Client: The target is a DUF2505 domain-containing protein from Gordonia.

Target sequence: MASKMEHAVSYPFSVQRLWEVLSSEQYWRDLLEAINSSHGKLETFAAGDDTVTVTMQQGVPEEKLPSIVTKVRPGDLEIPRRSTFRLAGDQITGEIVATVAGAPAKVNGTLVVAGDPASTTYTADVEVSVPFVGGKIEKAIIDQLVELLDSEREQTVAWEAANR

Starting minibinder: DSFHKQMAKELLKYFKENEGTLSPITFLLLPIIVIRYFFETPIESPRIKREFDDFIREIADNDYNYPEIREAMLRFLRKVAQ

Consultant: Every structure and outcome here is a computed prediction, with no measurement behind it.

Client: The first variant has tryptophan in place of Tyr14 and phenylalanine in place of Thr26. In the binder's first helix, Tyr14 rests on target Leu65 and Pro66; in its second, Thr26 meets target Val60.

Consultant: The score is about level, so the start remains the incumbent. Trp14 adds target Val60 and a hydrogen bond to the Lys64 backbone, while Phe26 reaches target Leu77 and Ile79. Binder Leu29 loses Leu77, however, so the larger rings may partly just redistribute packing.

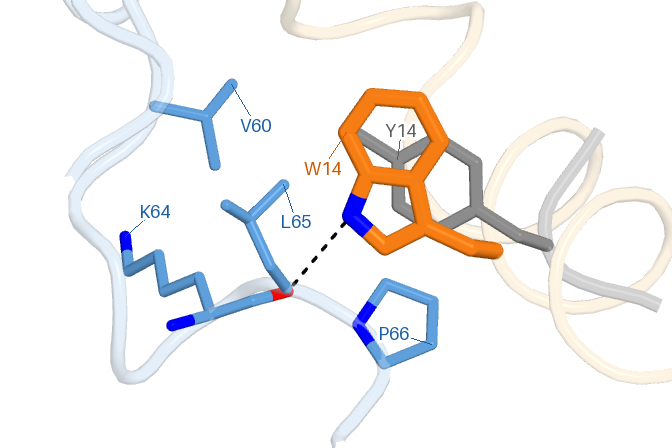
Tryptophan in place of Tyr14 near target Val60, Lys64, Leu65 and Pro66, with the old side chain gray, the new orange and the target's residues blue. Each close-up shows one of several predicted models, with close polar atoms joined by dashes; the discussion ignores those that don't recur across predictions.

Client: What about leucine in place of Phe3, which lies against target Ile68 and Val72 from the first helix?

Consultant: The calculation has no real preference, and Phe3 stays. Leucine only grazes those residues, suggesting that close packing here is dispensable.

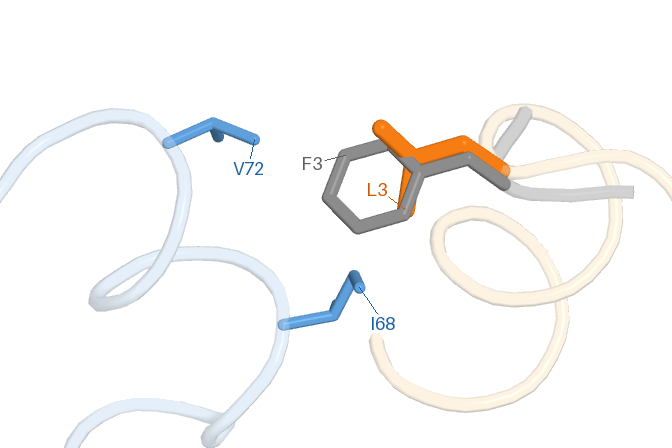
Leucine in place of Phe3, beside target Ile68 and Val72.

Client: Next come isoleucine in place of Leu30, which touches target Leu77, and leucine in place of third-helix Ile59, which touches target Val133 and Lys136.

Consultant: This pair is superior by the score and becomes the incumbent. Ile30 hardly reaches Leu77, Leu59 keeps only Val133, and binder Leu28 gains target Ala140. The altered branching may help the helices settle, but neither substitution can be credited alone.

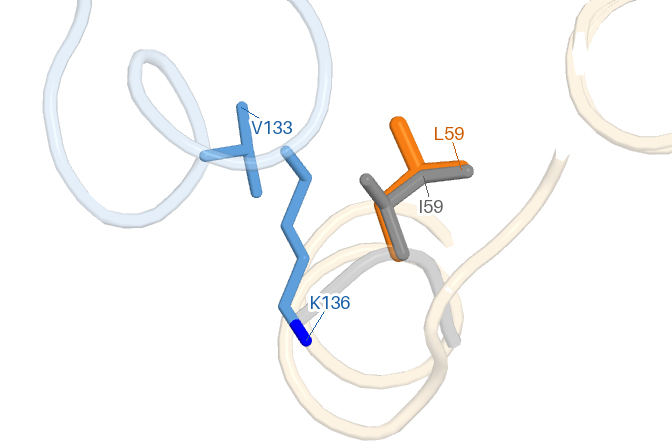
Leucine in place of Ile59, with target Val133 and Lys136.

Client: And glutamate in place of Arg36? This second-helix arginine contacts target Pro104, hydrogen-bonds to the Gly102 backbone and sits near the like-charged Arg73.

Consultant: Predicted binding is about the same, so Arg36 remains. Glutamate keeps Pro104 but loses the hydrogen bond, which may cancel any relief from repulsion.

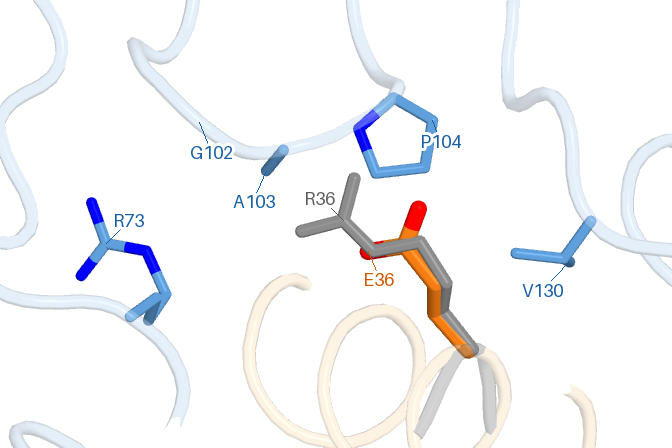
Glutamate in place of Arg36, near target Arg73, Gly102 and Pro104.

Client: Consider tyrosine in place of Phe39, which meets target Pro131 and Phe132, with isoleucine back in place of Leu59, which meets target Val133.

Consultant: The calculation disfavors this variant, and it is dropped. Tyr39 adds a hydrogen bond to the Pro131 backbone and Ile59 regains target Lys136, so the contacts don't explain the decline. Either substitution could be responsible.

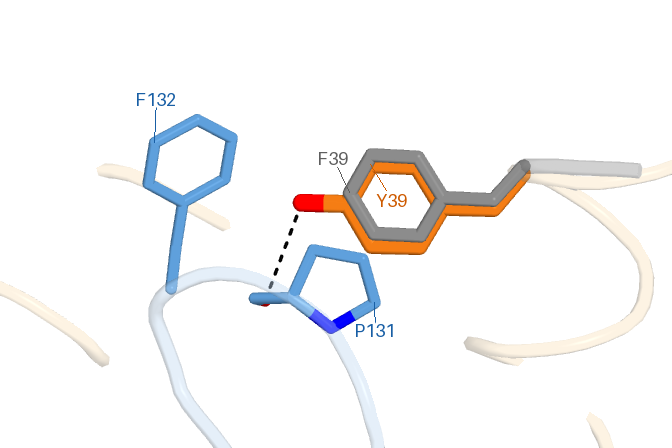
Tyrosine in place of Phe39, beside target Pro131 and Phe132.

Client: How about glutamate in place of the binder's Tyr64, a loop residue that just brushes target Ala140?

Consultant: It is far inferior by the score, so Tyr64 stays. Glutamate lies against target Lys136, while binder Ile35 loses target Val133. The tyrosine may support the binder's own fold, though the contacts leave so large a drop unexplained.

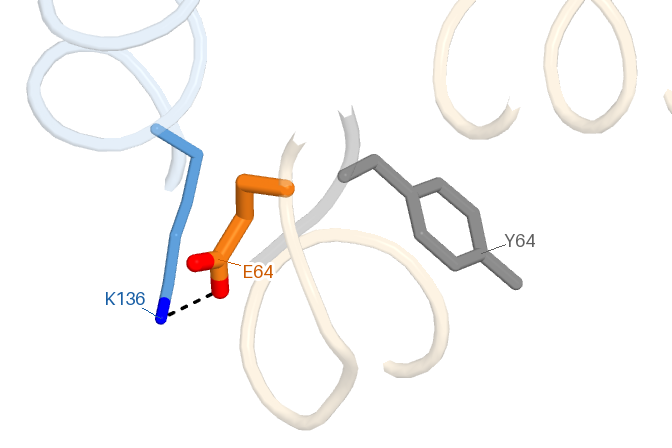
Glutamate in place of binder Tyr64, with target Lys136.

Client: What of leucine in place of Pro31, which sits in the second helix without a lasting target contact?

Consultant: That is predicted to boost binding and joins the incumbent. Leu31 reaches target Ile137. It plausibly helps both by covering a nonpolar side chain and by restoring the backbone hydrogen bond that proline denies a helix.

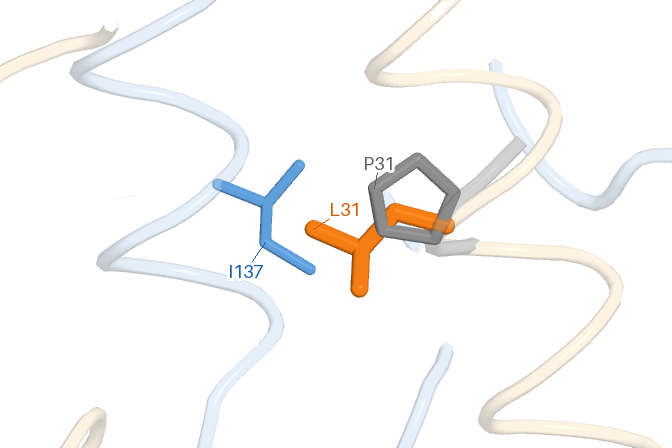
Leucine in place of Pro31, with target Ile137.

Client: Take isoleucine in place of Glu10 and tyrosine in place of Pro24. Glu10 touches target Ile68 and hydrogen-bonds to its backbone; Pro24 meets target Gln144.

Consultant: Together they are predicted to diminish binding, and neither is kept. Both retain their packing partners, but the hydrogen bond disappears, and binder Met7 and Leu11 lose target Val72 and Val69, respectively. Perhaps the first helix loses a polar anchor, although Tyr24 could also contribute.

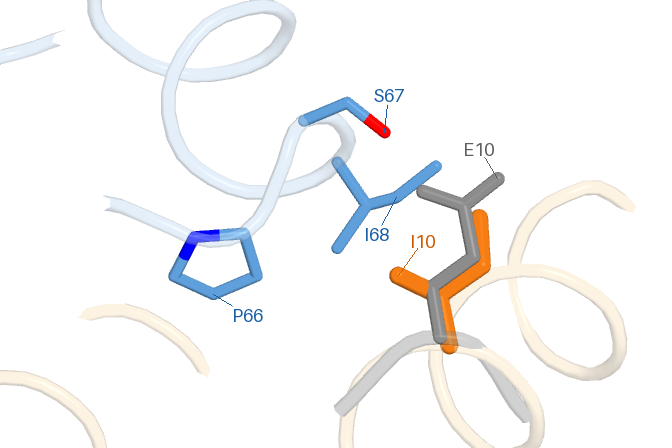
Isoleucine in place of Glu10, near target Pro66, Ser67 and Ile68.

Client: And arginine in place of Ala60, in the third helix at the fringe of target Phe132, Val133 and Lys136?

Consultant: The score hardly moves, leaving Ala60 in place. Arginine also only skims those residues, so its length apparently adds little.

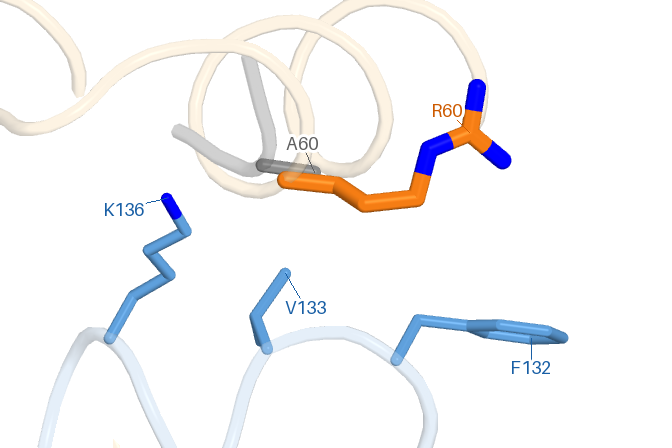
Arginine in place of Ala60, near target Phe132, Val133 and Lys136.

Client: What happens with leucine in place of Arg36, which still touches target Pro104 and bonds to the Gly102 backbone?

Consultant: Leucine is favored by the calculation and carried forward. It gives up the hydrogen bond but contacts both Pro104 and target Val130, which binder Ile32 now reaches too. Since glutamate makes little difference here, nonpolar packing is a likelier explanation than simply removing the positive charge.

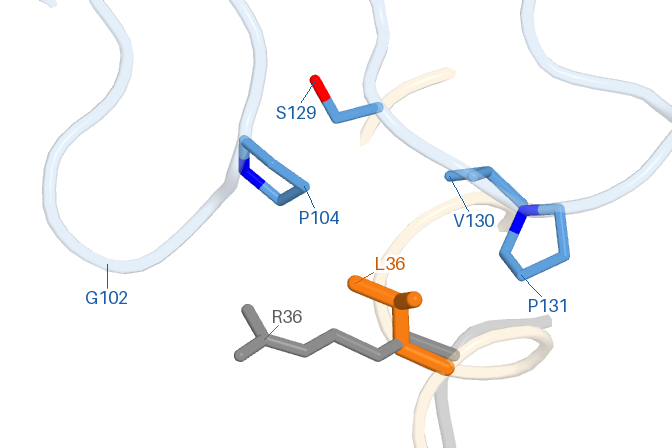
Leucine in place of Arg36, with target Gly102, Pro104 and Val130.

Client: How does tyrosine fare in place of Ala60, with its marginal reach toward target Phe132, Val133 and Lys136?

Consultant: It roughly ties with the incumbent, which stands. Tyr60 leans on Phe132 and its backbone hydrogen-bonds to Lys136. With arginine also neutral, this position seems tolerant and peripheral.

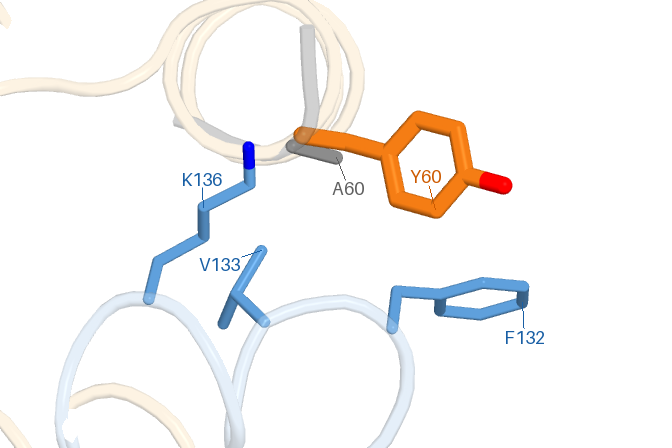
Tyrosine in place of Ala60, near target Phe132, Val133 and Lys136.

Client: And glutamine in place of Phe39, the second-helix ring against target Pro131 and Phe132?

Consultant: The calculation rates them about equally, so Phe39 stays. Glutamine loses Phe132 but keeps Pro131 and hydrogen-bonds to its backbone, possibly an even trade.

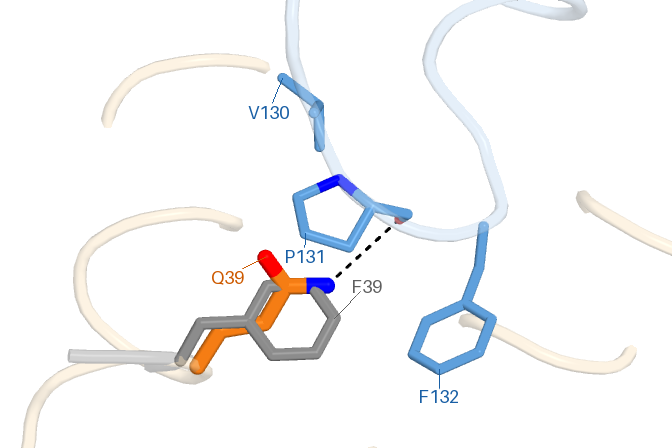
Glutamine in place of Phe39, beside target Val130, Pro131 and Phe132.

Client: What about methionine in place of Ile35, which contacts target Val130 from the second helix?

Consultant: Expected binding is essentially unchanged, and Ile35 is retained. Methionine extends to target Val133 and Ile137, but binder Leu31 loses Ile137, so the neighbors may compete for one surface.

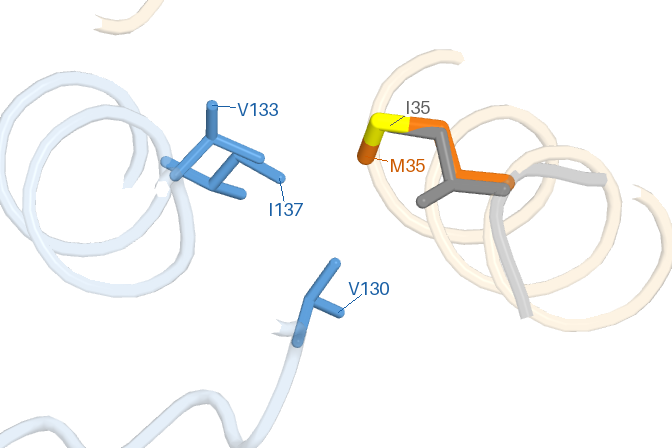
Methionine in place of Ile35, with target Val130, Val133 and Ile137.

Client: Now consider isoleucine in place of Met7 and valine in place of Tyr14. Met7 covers target Ile68 and Val72; Tyr14 covers target Leu65 and Pro66 and now bonds to the Lys64 backbone.

Consultant: By the score this variant is inferior, and it is set aside. Ile7 keeps only Ile68, Val14 keeps only Pro66, and binder Glu10 loses its hydrogen bond to target Ser67. Shorter, beta-branched side chains reach less far and suit helices less well, which may explain the joint result.

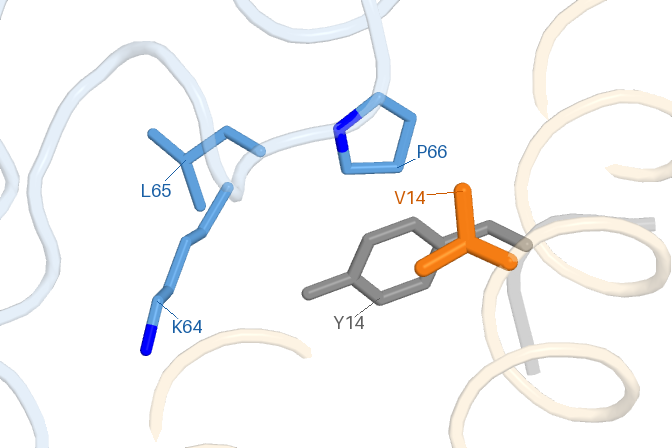
Valine in place of Tyr14, near target Lys64, Leu65 and Pro66.

Client: And serine in place of Asp1, at the binder's tip, with no persistent target contact?

Consultant: The calculation is indifferent, so Asp1 stays. Serine likewise finds no steady partner, which probably explains the tie.

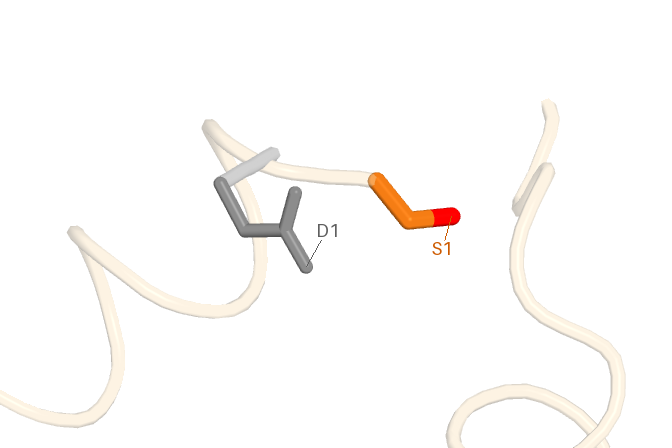
Serine in place of Asp1, with the old binder overlaid on the new pose and no target residue close enough to draw.

Client: What of glutamine in place of both Leu11 and Ile33? Leu11 touches target Pro66 and Ile68, while Ile33 touches target Val69 and Arg73.

Consultant: The pair is predicted to diminish binding and is not adopted. Gln11 keeps its partners and Gln33 keeps only Val69. Binder Phe3 loses target Ile68 and Val72, and Met7 also loses Val72, though other contacts form. Polar amides probably suit this largely nonpolar surface poorly, but their separate effects are unknown.

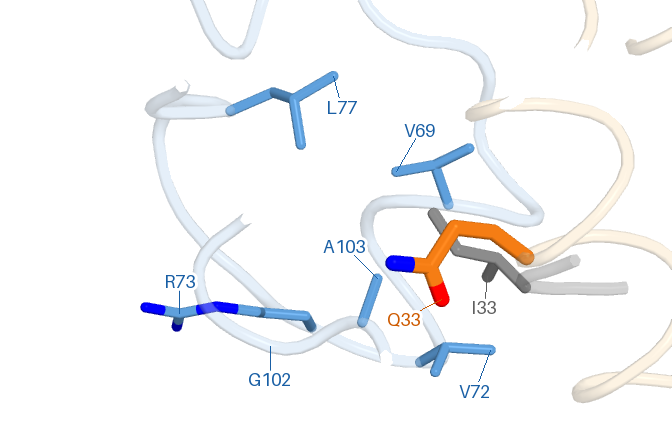
Glutamine in place of Ile33, near target Val69, Val72, Arg73 and Leu77.

Client: Which design comes out best overall?

Consultant: The incumbent carrying Ile30, Leu31, Leu36 and Leu59. It is far superior to the start by the score, and its interface is predicted with confidence.

Final sequence: DSFHKQMAKELLKYFKENEGTLSPITFLLILIIVILYFFETPIESPRIKREFDDFIRELADNDYNYPEIREAMLRFLRKVAQ

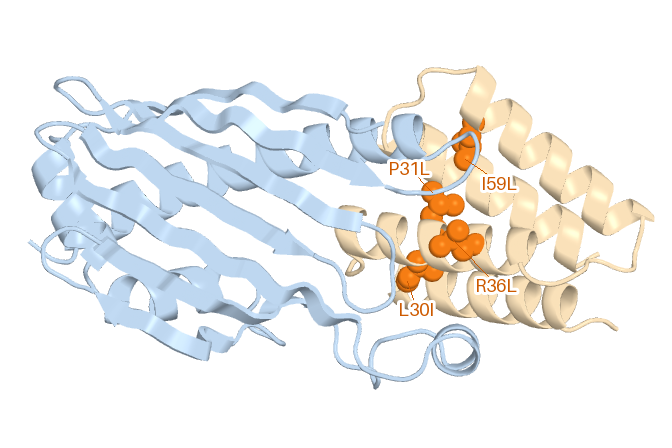
The whole final complex, with the target pale blue, the binder pale orange and side chains that differ from the start as orange spheres.

Client: So what does this target want from a binder?

Consultant: The predictions favor a nonpolar second helix, with binder Leu29 against target Leu77, Ile79 and Val100, and binder Leu28, Leu31, Ile32, Ile35 and Leu36 across the patch spanning target Pro104, Val130, Ile137 and Ile141. Leucines at 31 and 36 have the clearest support, since each helps as a single substitution; Ile30 and Leu59 are favored as a pair.

In the first helix, paired substitutions suggest keeping long nonpolar side chains at 7 and 11, an aromatic ring at 14 and a hydrogen-bonding glutamate at 10, all facing the target stretch from Lys64 to Val72. Binder Asn62 and Asp63 supply modelled polar contacts to target Lys136, though no variant tests them.

The predictions argue against glutamate at binder position 64, proline at 31, and glutamines at 11 and 33 together. Extra contacts alone, as with Met35 or Tyr60, need not boost predicted binding.